The target is a bacterial tail fiber protein: MKPFLGQIETFGFNFALRYWEKCEGQILQINNNTALFALLGTKYGGDGRTTFGLPDLRDDNSPLETPCIAIQGVFPSRH

The starting binder is a nanobody, numbered sequentially along its chain: EVQLVESGGGLVQAGGSLRLSCVASGIDLSLYVMAWYRQPPGNERDWVATILEGVINYADSVKGRFTVSRDNAKNTLYLQMNSLEPEDTATYYCWDIDNDIWGQGTLVTVSS

Every structure and every change in binding described here is a prediction, not a measurement.

## W95Y in CDR3

Q: What does W95Y, a smaller aromatic in the binder's CDR3, do?

A: It is predicted to strengthen binding, and this variant becomes the current lead. W95 only grazes target residues I30, F37, G48 and R49, and Y95 makes no lasting contact at all. The tryptophan seems dispensable, but the contacts don't explain the gain.

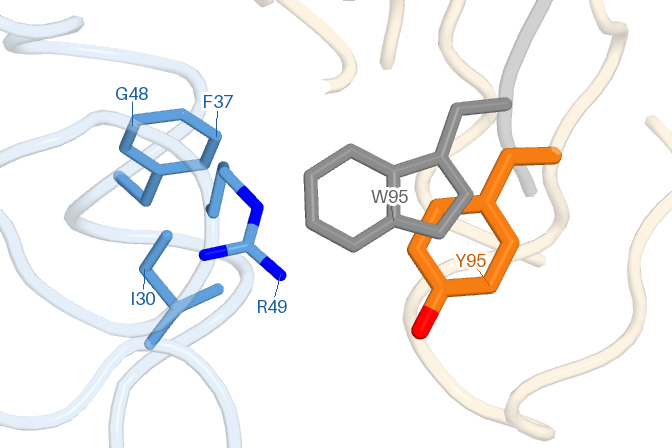
W95Y near target I30, F37, G48 and R49, with the old side chain gray, the new one orange and target residues blue. In every panel, a dashed line is a polar contact in that particular model; the text follows the consensus of the predictions, so the two can differ.

## N57F in CDR2

Q: How does N57F, which trades an amide for an aromatic ring, fare?

A: It is predicted to destabilize the complex severely. Binder N57 hydrogen-bonds to the backbone of target L39, which a phenylalanine side chain cannot do. The variant has no reliable bound structure, so blaming the lost bond is an inference.

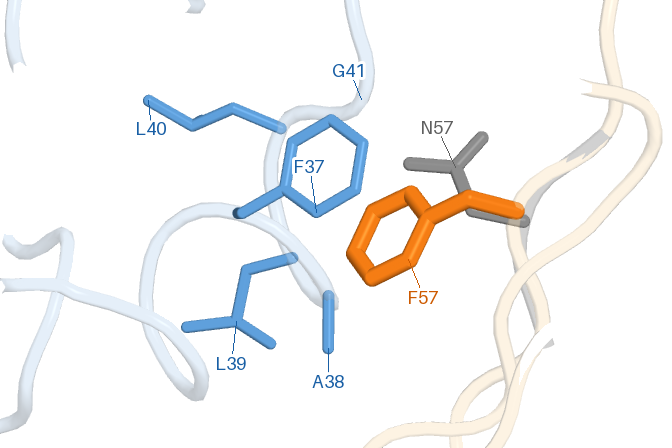
N57F overlaid on the current lead's pose, beside target residues F37 to G41.

## T50Y in CDR2

Q: What happens when T50Y enlarges a small CDR2 residue?

A: The predicted effect is strongly negative. In the current lead, T50 rests against target F37. With tyrosine there, the binder cannot be placed with confidence, perhaps because the ring needs more room than the site offers.

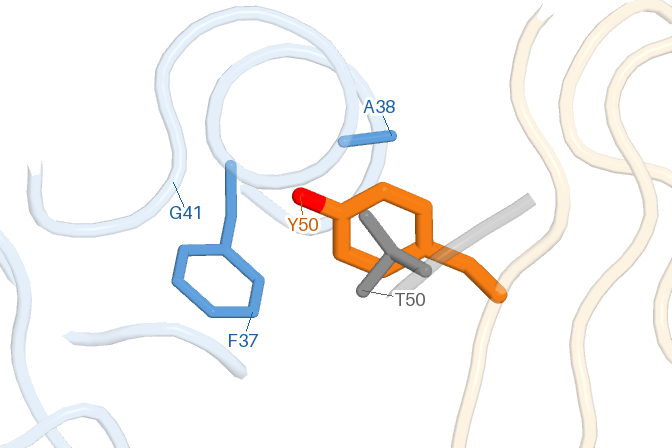
T50Y with target F37, A38 and G41.

## N57M in CDR2

Q: What about a flexible side chain at position 57, with N57M?

A: This variant underperforms by a wide margin in silico and yields no dependable pose. Methionine bends more readily than phenylalanine, but it too lacks the amide that bonds to the target's L39 backbone. Both results suggest that this polar contact matters.

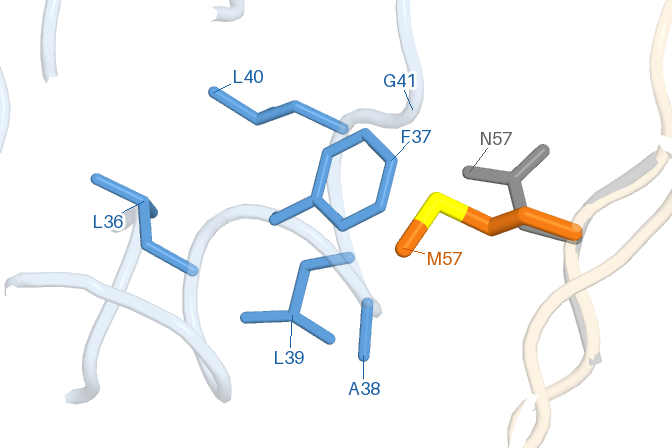
N57M laid onto the current lead's pose, alongside target residues L36 to G41.

## T50I in CDR2

Q: How does T50I, which keeps threonine's branched shape, compare?

A: It is predicted to weaken binding sharply. Where binder T50 meets target F37, isoleucine removes a hydroxyl and adds a little bulk, and the binding mode becomes uncertain. Tyrosine and isoleucine are both larger than threonine, so tight space could account for both results.

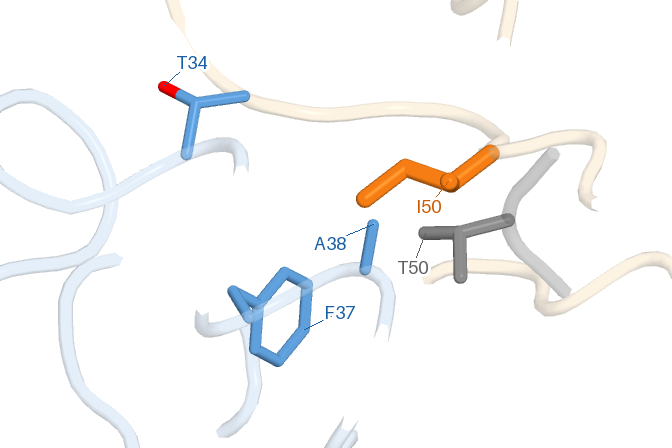
T50I with target T34, F37 and A38.

## V55T in CDR2

Q: What comes of V55T, which swaps a methyl group for a hydroxyl?

A: The predicted effect is large and negative. Binder V55 nestles against target L39, F75 and R78, whereas the variant finds no convincing placement. Since the shape hardly changes, the likely cost is putting a polar group on a mostly greasy patch.

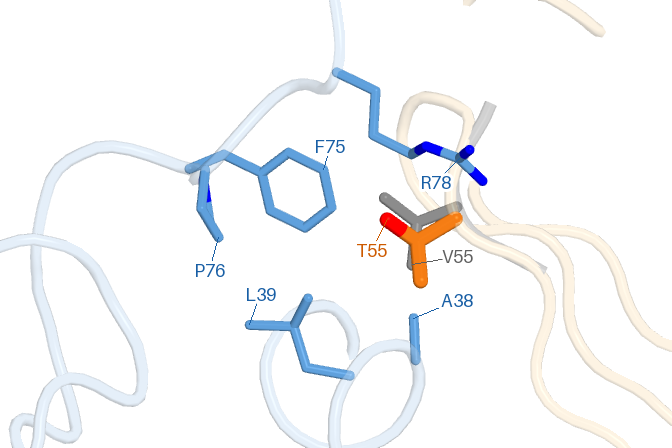
V55T overlaid on the current lead's pose, near target L39, F75 and R78.

## D98T in CDR3

Q: What is the effect of removing a CDR3 charge with D98T?

A: The substitution is predicted to weaken binding. Binder D98 forms a hydrogen bond with target T34, while T98 only brushes that residue. Threonine can make hydrogen bonds too, but its hydroxyl probably lacks the reach of the carboxylate.

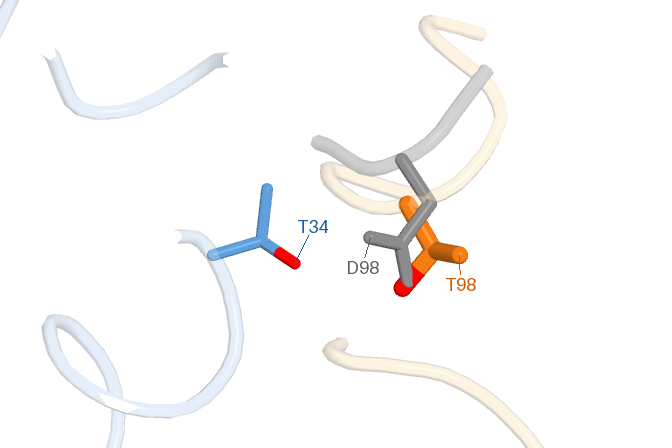
D98T beside target T34.

## L52E in CDR2

Q: How does the complex respond when L52E adds a charge to CDR2?

A: It is predicted to be greatly destabilized, and no trustworthy pose emerges. Binder L52 lies against target A35 and F75. Neither side chain can pair with a charge, so glutamate would probably shed its surrounding water and get little in return.

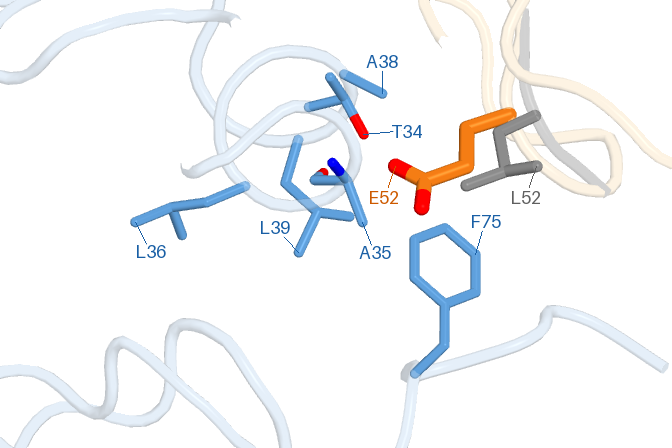
L52E laid onto the current lead's pose, with target residues including A35, A38 and F75.

## L52I in CDR2

Q: And what about L52I, which replaces leucine with its isomer?

A: It underperforms heavily in silico. Leucine's contacts with target A35 and F75 give way to an unresolved binding mode. Isoleucine is similarly hydrophobic but branches closer to the backbone, which suggests that shape counts here as well as greasiness.

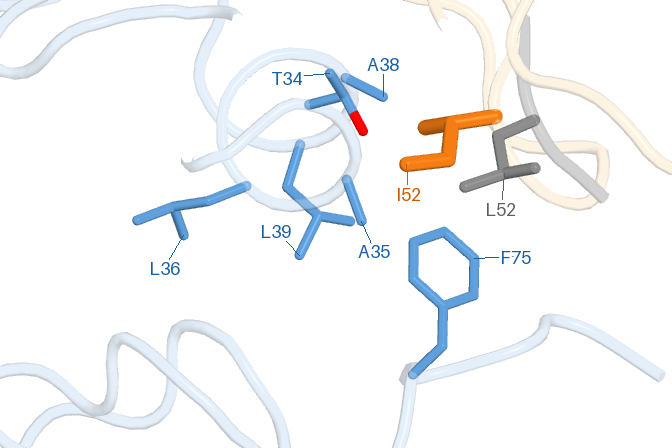
L52I overlaid on the current lead's pose, near target A35, A38 and F75.

## L52Y in CDR2

Q: What does an aromatic ring do at this position, with L52Y?

A: It is predicted to stabilize the complex, making W95Y/L52Y the current lead. Binder Y52 touches the same target residues as leucine did, A35 and F75. A broad, flat ring may cover the small alanine and meet the phenylalanine more fully.

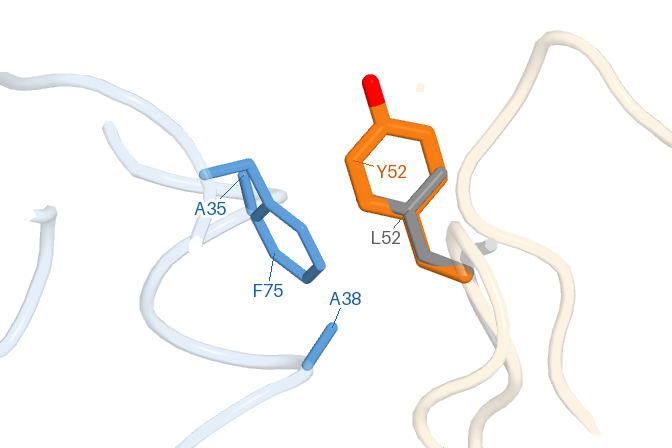
L52Y with target A35, A38 and F75.

## I56T in CDR2

Q: What follows when I56T makes a CDR2 side chain more polar?

A: The predicted effect is positive, and W95Y/L52Y/I56T becomes the current lead. Neither I56 nor T56 keeps a steady contact with the target. Nearby, however, binder E53 now touches and hydrogen-bonds to target S77, and its backbone bonds to that of target R78. The substitution may act indirectly, by changing how the loop sits.

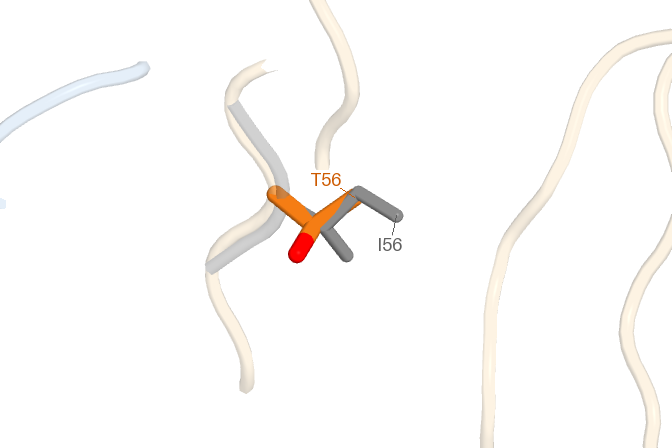
I56T, with no target residue close enough to be drawn.

## Y52F in CDR2

Q: What happens when Y52F removes the tyrosine's hydroxyl?

A: The predicted effect is about neutral, and the current lead keeps Y52. Both rings sit against target A35 and F75, so the ring itself appears to supply the benefit, with little help from the hydroxyl.

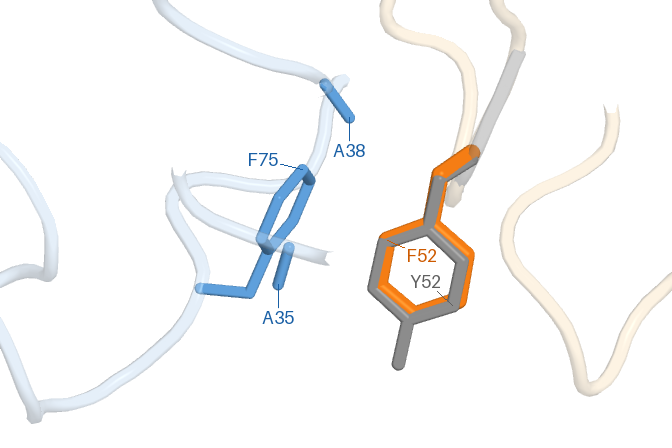
Y52F with target A35, A38 and F75.

## V33A in CDR1

Q: How does trimming a CDR1 side chain with V33A play out?

A: It is predicted to weaken binding greatly. Binder V33 leans on target T34, and the alanine variant has no well-defined position on the target. Valine's two extra methyl groups may fill a space that helps seat the binder.

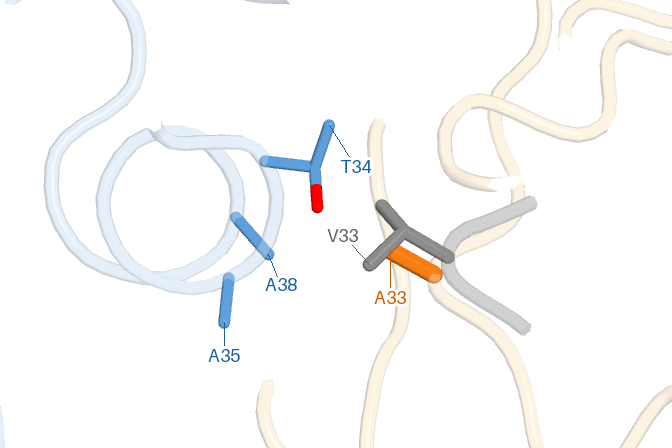
V33A near target T34, A35 and A38.

## Y52A in CDR2

Q: What does Y52A, which leaves only a methyl side chain, do?

A: This variant underperforms the current lead by a long way in silico. Binder A52 still touches target F75 but loses A35, and binder E53 loses its links to target S77 and R78. New contacts, from binder Y37 to target G48 and from binder T50 to target A38, do not compensate. Position 52 seems to need a well-shaped nonpolar surface that spans both of its partners.

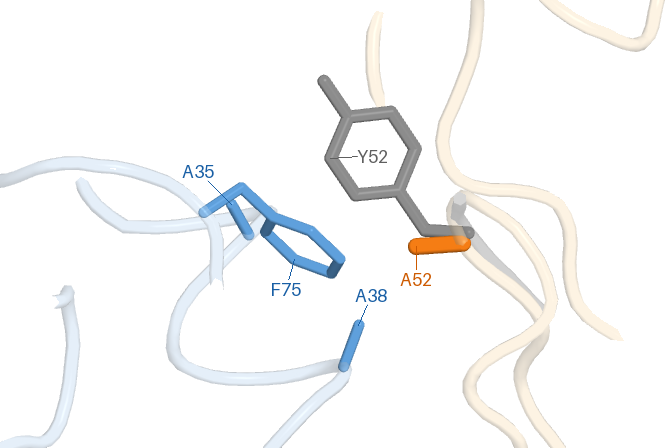
Y52A with target A35, A38 and F75.

## D98E in CDR3

Q: How does D98E, the same charge on a longer arm, fare?

A: The predicted effect is negative. Like D98, binder E98 touches and hydrogen-bonds to target T34. The variant even adds backbone hydrogen bonds, from binder E53 to target S77 and from binder G54 to target H79. The contacts therefore don't explain the loss, though a more flexible side chain may cost more to hold in place.

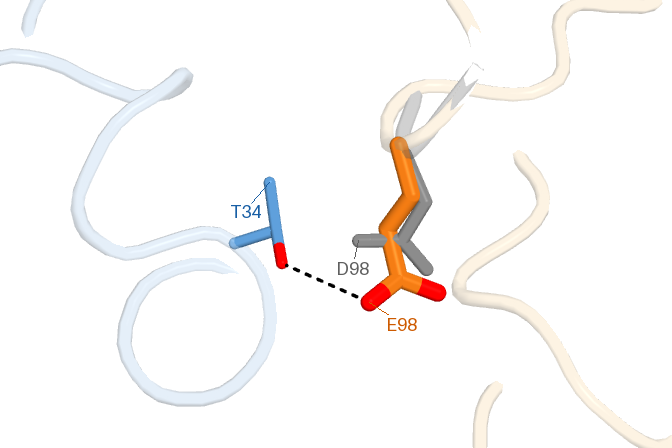
D98E beside target T34.

## I97F in CDR3

Q: What is the result of placing a ring in CDR3 with I97F?

A: It is predicted to destabilize the complex. Binder F97 keeps isoleucine's contacts with target T34 and F37 and also reaches I30, but the neighboring binder residue D98 no longer fits snugly against T34. The ring may gain its extra reach by disturbing the local fit.

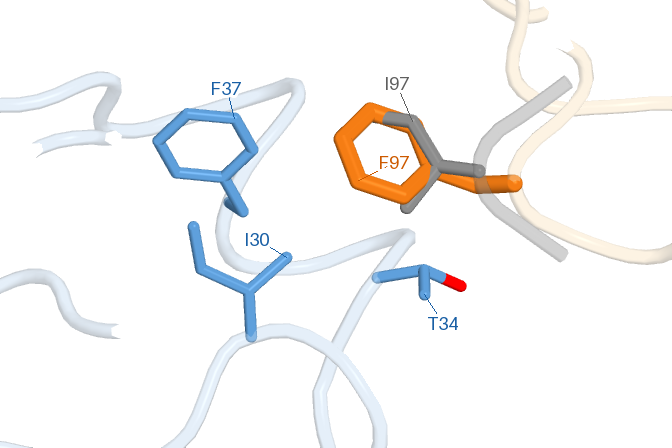
I97F with target I30, T34 and F37.

## The final design

The best design is W95Y/L52Y/I56T, which far outperforms the starting nanobody in silico and has a confidently predicted interface.

Its sequence is: EVQLVESGGGLVQAGGSLRLSCVASGIDLSLYVMAWYRQPPGNERDWVATIYEGVTNYADSVKGRFTVSRDNAKNTLYLQMNSLEPEDTATYYCYDIDNDIWGQGTLVTVSS

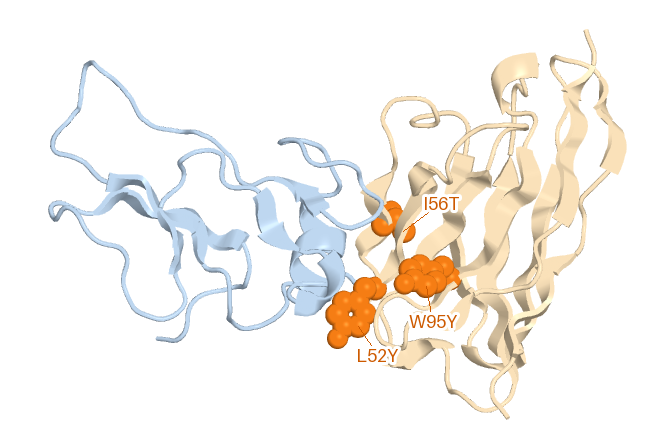
The whole final complex, with the target pale blue, the binder pale orange and the side chains that differ from the start as orange spheres.

## What this target wants

The predictions favor a CDR2 that closely fits the target's nonpolar surface around A35, L39 and F75. Binder position 52 does best with tyrosine or phenylalanine, with leucine behind them. Position 55 favors nonpolar valine, position 50 a compact threonine against target F37, and position 57 an asparagine, which in the final design bonds to the backbone of target A38 and L39. Threonine at 56 may help binder E53 engage target S77 and R78.

Around target T34, the predictions favor binder V33, I97 and the short carboxylate of D98, and they prefer tyrosine to tryptophan at binder position 95. The framework also takes part, although no variant tests these contacts. Binder W47 covers target F37, G41, T42 and G48, binder Y37 bonds to the target's G48 backbone, and binder E44 and D46 form salt bridges with target R49.

On the binder, the predictions argue against extra bulk at 50 or 97, a hydroxyl at 55, hydrophobic replacements at 57, alanine at 33 or 52, and glutamate or isoleucine at 52. Even conservative-looking substitutions, such as V55T, L52I and D98E, are predicted to weaken binding, so a side chain needs both the shape and the polarity that suit its site.